Designing a nanobody against a DUF2283 domain-containing protein

The starting design is a 124-residue nanobody with no settled position on its target, a DUF2283 domain-containing protein from the FCB group of bacteria. All structures and binding effects here come from a prediction model, not from laboratory tests.

Target sequence: MKVTYDQQTDTLSVILRNDVAVVDSDEEKQGVVLDYGEDGHLVSIEVLEASSWVTDATHVDFERTGQ

Starting nanobody: QVQLQESGGGLVQTGGSLRLSCKASGRTDRIRIMAWSRQAPGKQREFVASIDIENGITYYSGSVKGRFTVSRDNAKETVYLQMNDLKPEDSAVYYCAASRSRSGYDNLKRFAYWGRGTQVTVSS

Backbone model:
Amino acid sequence: MKVTYDQQTDTLSVILRNDVAVVDSDEEKQGVVLDYGEDGHLVSIEVLEASSWVTDATHVDFERTGQ
Amino acid sequence: QVQLQESGGGLVQTGGSLRLSCKASGRTDRIRIMAWSRQAPGKQREFVASIDIENGITYYSGSVKGRFTVSRDNAKETVYLQMNDLKPEDSAVYYCAASRSRSGYDNLKRFAYWGRGTQVTVSS
């Protein structure tokens, strides 16, 4: 799983499946784009204008819970 | 669903100019980036240029920078590629693409919608 923040476009991306082409997208809630592959499964999630909504777009805190 | 239709391809002499058009139709609300790519015979498809249709910021590959200009006409839901000083190595099928996100403005895998392409042939 790859997480990127593109400062030029102010976009936070969570890429769930690397090297899978996007063939359709959907944005039912403004500012959140869901990208789908040819198999109909999610490839990536993107948060637009991320500096307005994300506490710190340059920091990721990955934590396993339930242990 | 978004449909893209390219036009304006053809045969042109070295040093000449062409203008390609790409018209978007369907659910075009929230399309944010439109792009041009090209594919020559036996080669992989490569990024050419893109434009953010909301703010007008443009991006170019190094091979076309200074010779090609991407532009938009949002009232017609159309983007253009003005190609000047054309060279034989510019000969390819040119494809229009569109994305709802800005993050992949030069990454062809990030564009969900594609046109069928228009042939550009540059003769010596």
């Amino acid at each position: 799983m790859k997480v990127t923040y593109d400062q030029q476009t102010d976009t936070l991306s969570v890429i769930l499946r690397n090297d899978v082409a996007v063939v359709d997208s959907d944005e039912e809630k403004q500012g959140v784009v869901l990208d789908y592959g040819e198999d109909g499964h999610l490839v990536s999630i993107e948060v637009l204008e991320a500096s307005s909504w994300v506490t710190d777009a340059t920091h990721v805190d990955f934590e396993r819970t339930g242990q | 669903q978004v449909q893209l239709q390219e036009s304006g391809g053809g045969l042109v002499q070295t040093g000449g100019s062409l203008r390609l058009s790409c018209k978007a139709s369907g659910r075009t609300d929230r399309i944010r980036i439109m792009a041009w790519s090209r594919q020559a015979p036996g080669k992989q498809r490569e990024f050419v240029a893109s434009i953010d249709i909301e703010n007008g910021i443009t991006y170019y590959s190094g091979s076309v920078k200074g010779r090609f200009t991407v532009s938009r006409d949002n009232a017609k839901e159309t983007v253009y590629l003005q190609m000047n000083d054309l060279k034989p190595e510019d000969s390819a099928v040119y494809y229009c693409a569109a994305s709802r996100s800005r993050s992949g403005y030069d990454n062809l895998k990030r564009f969900a919608y594609w046109g069928r392409g228009t042939q550009v042939t540059v003769s010596s």

Residues are numbered sequentially along each chain, not by an antibody scheme. Each mutant carries one swap in the nanobody and is compared with the working design, the best so far. CDR1, CDR2 and CDR3 are the nanobody's binding loops.

What does A112D do in CDR3? Predicted binding is reduced. Neither version docks reliably, so contacts offer no explanation, though extra negative charge may suit this acidic target poorly.

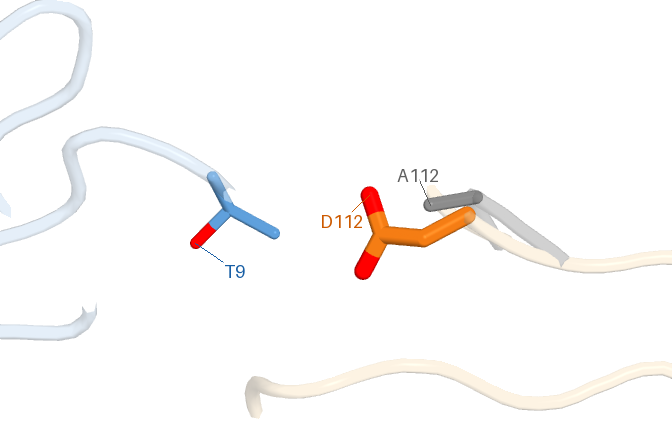
A112D near target T9, with the old binder overlaid on the new pose; in close-ups the old side chain is gray, the new one orange and target residues blue. The close-ups each come from a single predicted structure, whose polar contacts are dashed; a bond that most other predictions lack is treated as absent in the text.

How does Y105N, also in CDR3, fare? Predicted affinity is about the same. With either the aromatic ring or the small amide, the nanobody has no dependable pose.

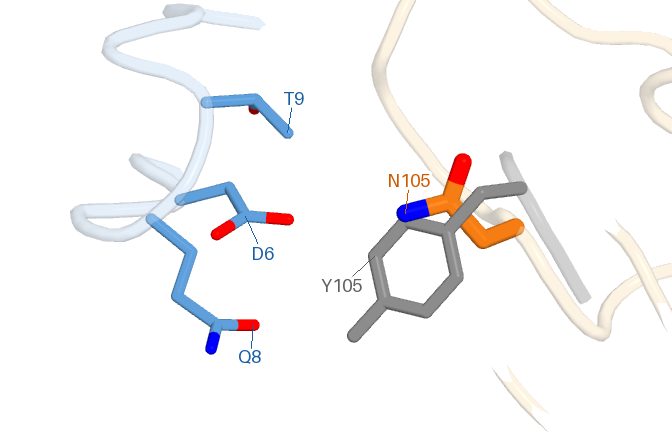
Y105N with target D6, Q8 and T9.

What about K109A in the same loop? Predicted binding is essentially unchanged. Trimming away the positive side chain leaves the placement just as uncertain.

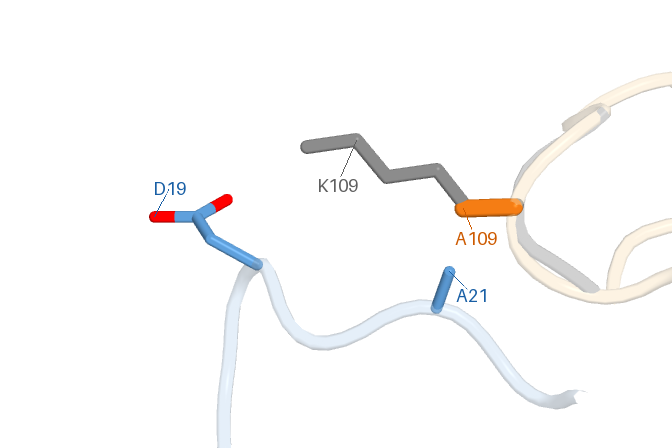
K109A with target D19 and A21.

And K109T? The modelled interaction holds roughly level. The threonine's backbone hydrogen-bonds to that of target V22, but this brings no overall gain, and the starting design stays.

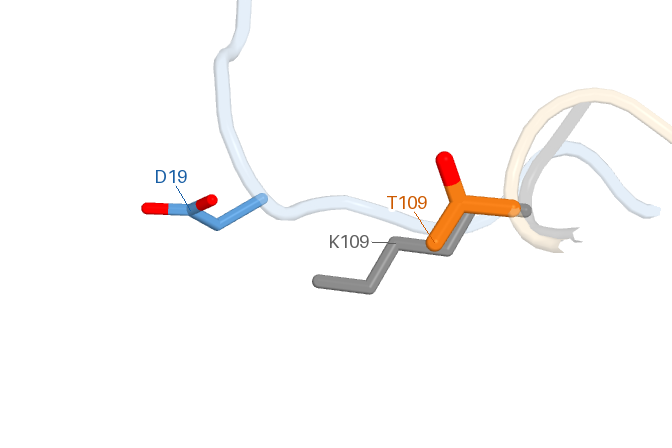
K109T with target D19.

What happens with R100G in CDR3? The nanobody is far more likely to bind, by the model. It now takes a defined pose, with G100 just brushing target S25 and D35. Glycine offers almost no contact itself, so the likely benefit is room or backbone freedom for the loop to settle. This becomes the working design.

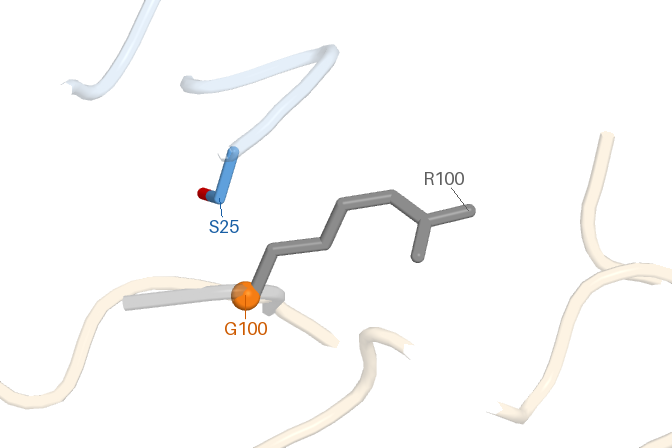
R100G near target S25, with the old binder overlaid on the new pose.

Next door, what does S101D do? Predicted affinity is much lower. The serine rests against target V22 and hydrogen-bonds to target D35 and E46, whereas the mutant loses its defined pose. Replacing a hydrogen-bond donor with a negative charge beside these acids probably causes repulsion.

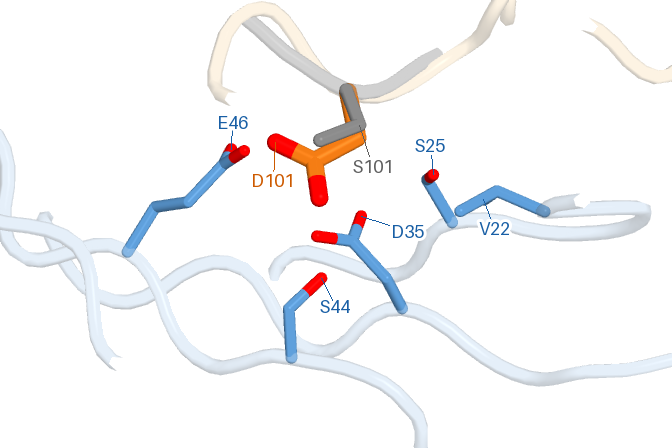
S101D overlaid on the earlier design's pose, with target V22, D35 and E46.

How does D29F in CDR1 turn out? Predicted binding is improved. The aspartate has no lasting contact, and the phenylalanine only grazes target V23, D24 and S25. Neighbouring binder R30 trades its salt bridge with target D24 and its hydrogen bond to the S25 backbone for a salt bridge with E27. Shedding a negative charge near these acids may be what helps. The swap is carried forward.

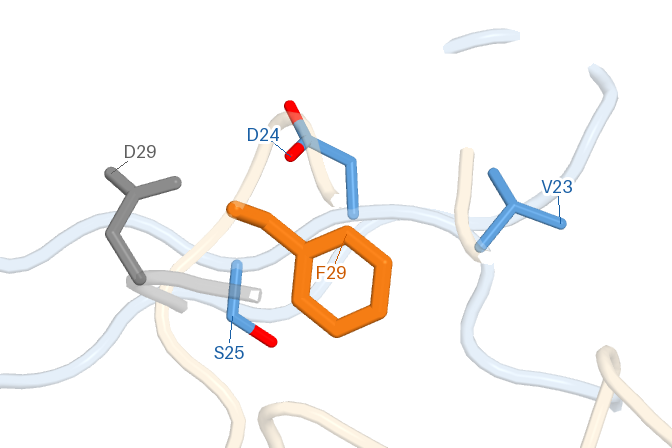
D29F with target V23, D24 and S25, the old binder overlaid on the new pose.

What comes of Y113W in CDR3? The modelled interaction gets weaker. Both rings lie against target V23, but only tyrosine hydrogen-bonds to its backbone, suggesting that the hydroxyl matters. Binder R30 and R32 also lose their salt bridges to target E27, and new hydrogen bonds to V22 and S25 evidently do not compensate.

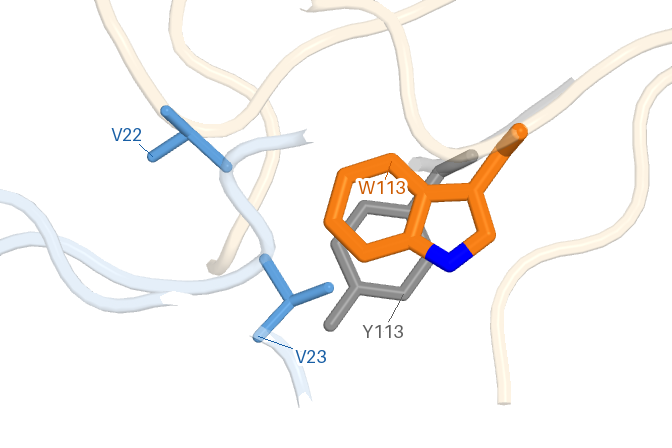
Y113W with target V22 and V23.

What is the effect of D52I in CDR2? The mutant is predicted to bind better. Aspartate hardly reaches T9, in a target loop, while isoleucine sits against it, and binder S103 gains a hydrogen bond to target S13. A branched nonpolar side chain plausibly suits threonine's methyl group, and another negative charge is gone. D52I joins R100G and D29F in the working design.

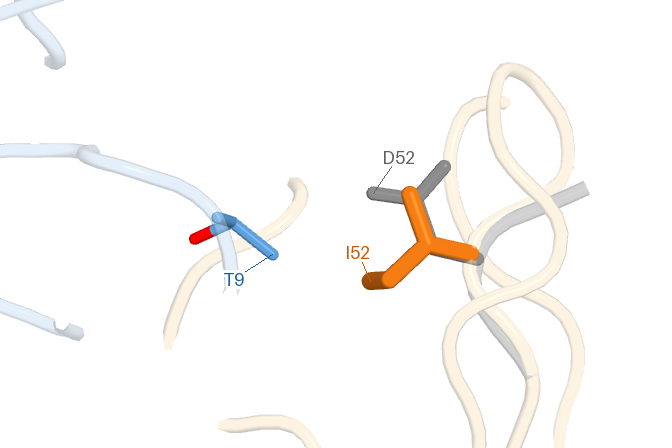
D52I with target T9.

Back at position 109, what does K109G do? Predicted binding is sharply reduced. The backbone hydrogen bond to target A21 survives, but lysine's contact with target D19 goes, and binder S103 no longer rests on target E46. Lost packing, lost charge or a floppier loop could be responsible. Alanine and threonine made little difference here, but in a design with no settled pose to lose.

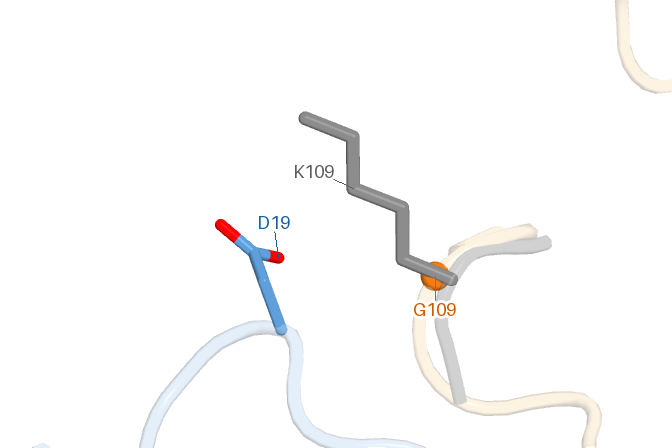
K109G with target D19.

What about R32K in CDR1? Predicted affinity stays about level. Arginine forms a salt bridge with target E27 and lies against V33, while lysine merely skims S25. Binder R30 switches from target E27 to D24, which may compensate, so the E27 bridges seem replaceable. The working design keeps arginine.

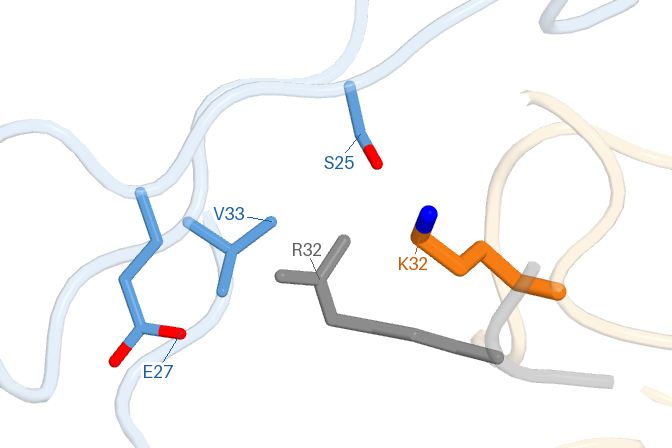
R32K with target S25, E27 and V33.

How does N107Y in CDR3 fare? The mutant is much less likely to bind, by the model. Tyrosine keeps asparagine's hydrogen bond to target D19 and adds packing there, yet binder R102 loses its packing on target T11 and L48. The bulky ring may displace the loop, though the contacts do not clearly explain so large a drop.

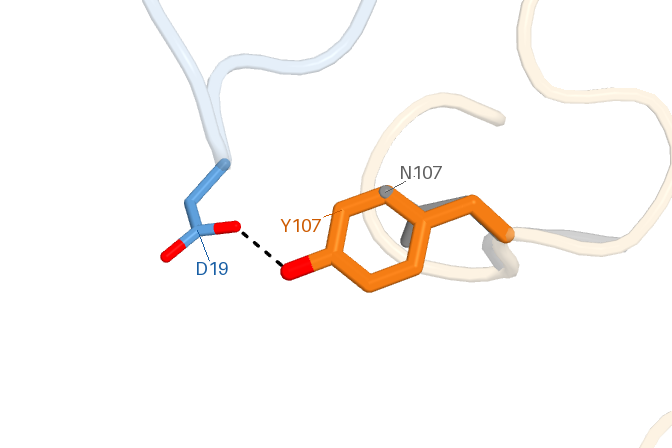
N107Y with target D19.

What does Y105N do in the current working design? Predicted binding is again about unchanged, and tyrosine stays. Either residue only brushes target D6, so the position seems peripheral. Binder R102 loses its packing on target T11 and L48 here too, so that loss alone need not be costly.

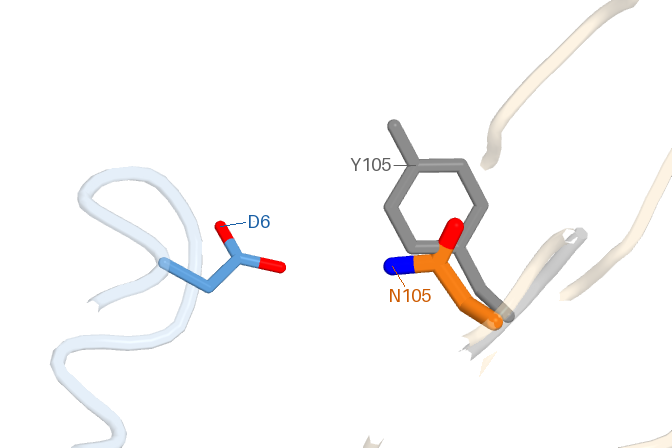
Y105N with target D6.

What follows from R110Y in CDR3? The modelled interaction gets far weaker. Tyrosine retains the backbone hydrogen bond to target V22 and lies against I15 and D19, but arginine's hydrogen bond to target S44 disappears, as does that from binder N107 to target D19. The new packing is apparently a poor substitute for these polar links and the positive charge.

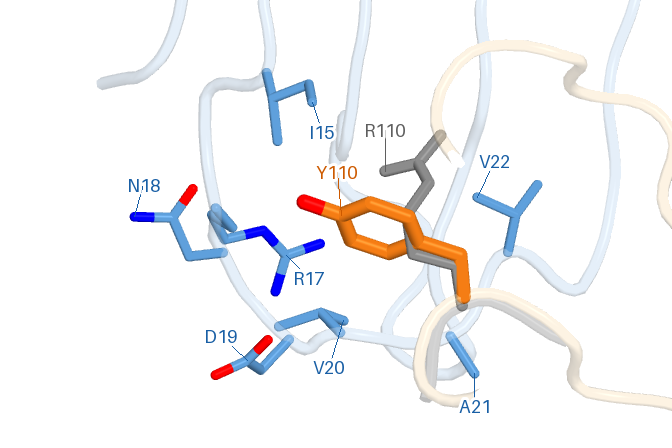
R110Y with target I15, D19 and V22.

Returning to CDR1, what does F29Q do? The mutant is predicted to bind about as well, and phenylalanine stays. Glutamine gives up the ring's faint contact with target V23, D24 and S25, and binder R30 again moves from target E27 to D24. This suggests that D29F helped mainly by removing aspartate.

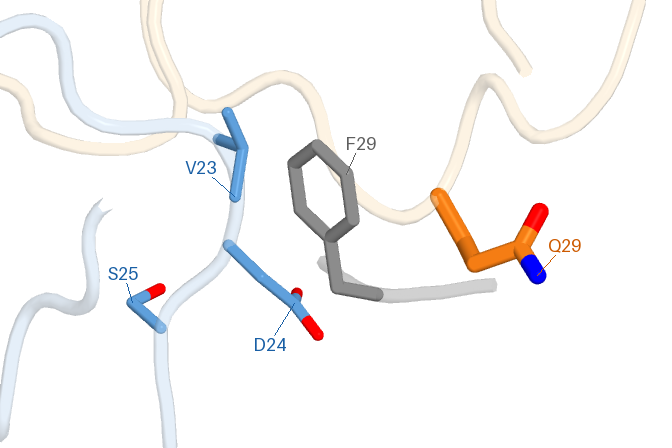
F29Q with target V23, D24 and S25.

What happens with G100N? Predicted affinity is far lower. Glycine sits lightly by target S25, V33 and D35, whereas asparagine presses on D24, and binder R32 loses its contact with target V33. Since both arginine and asparagine fare much worse than glycine, the position seems to need minimal bulk or glycine's flexibility.

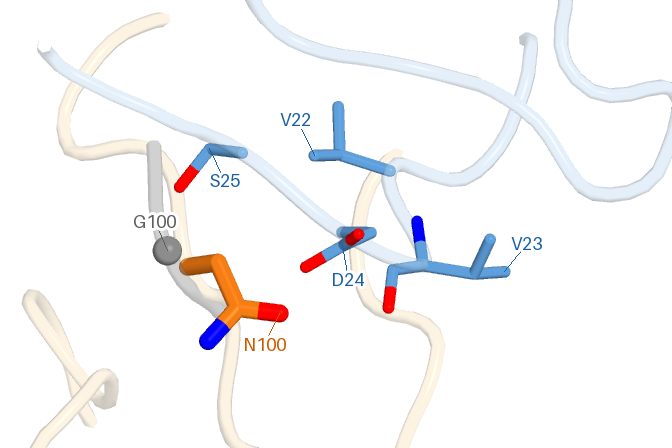
G100N with target V22, V23, D24 and S25.

What does S101D do in this working design? Predicted binding is greatly reduced, as before. This time a pose remains: aspartate still touches target V22, but its charge sits close to target D35 and E46, where serine makes hydrogen bonds. That supports repulsion as the cause.

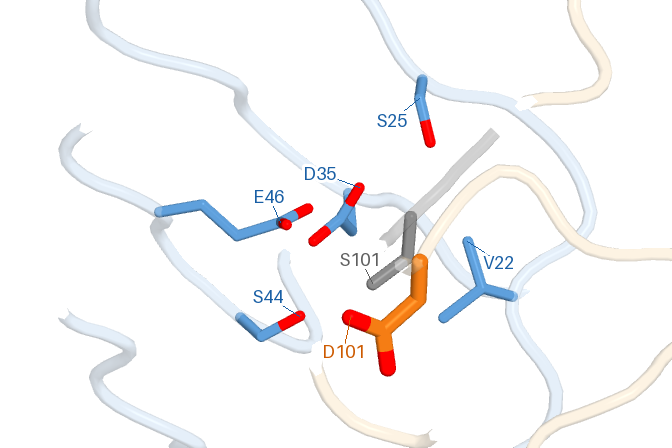
S101D with target V22, D35 and E46.

The best design overall is D29F+D52I+R100G, which has a confidently modelled interface and is predicted to bind far better than the start.

Final nanobody: QVQLQESGGGLVQTGGSLRLSCKASGRTFRIRIMAWSRQAPGKQREFVASIIIENGITYYSGSVKGRFTVSRDNAKETVYLQMNDLKPEDSAVYYCAASGSRSGYDNLKRFAYWGRGTQVTVSS

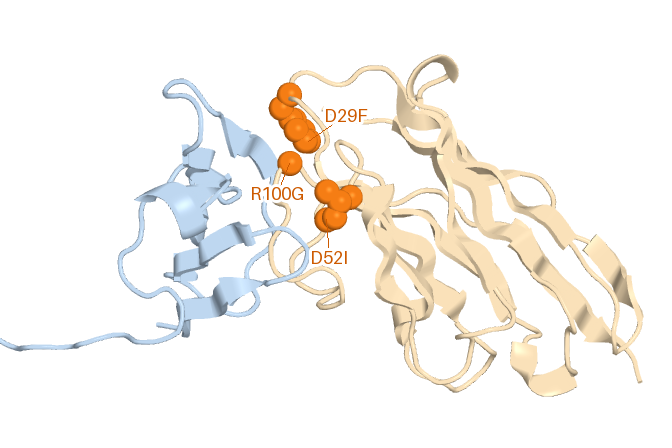
The whole final complex, with the target pale blue, the binder pale orange and side chains that differ from the start as orange spheres.

So what does this target want from a binder? The predictions favor an interface carried by CDR3, with glycine at 100 and a small hydrogen-bond donor, S101, facing target D35 and E46. Binder R102 contacts target T11 and L48, and S103 hydrogen-bonds to S13 and E46, though neither is varied here. Further along, the model prefers compact, polar N107 and long, positive K109 at target D19, R110 reaching target S44, and the Y113 hydroxyl at the target V23 backbone. Binder 109 and 110 also make backbone hydrogen bonds with target A21 and V22.

Around this core, the predictions favor nonpolar I52 against target T9, supported by binder I57 there and Y59 at target D6, and an uncharged residue at 29. Binder R30 and R32 pair with target E27, though those bridges look adaptable, and position 105 tolerates a smaller residue. The model disfavors aspartate at 29, 52, 112 and especially 101, added bulk at 100, glycine at 109, tyrosine at 107 or 110, and tryptophan at 113.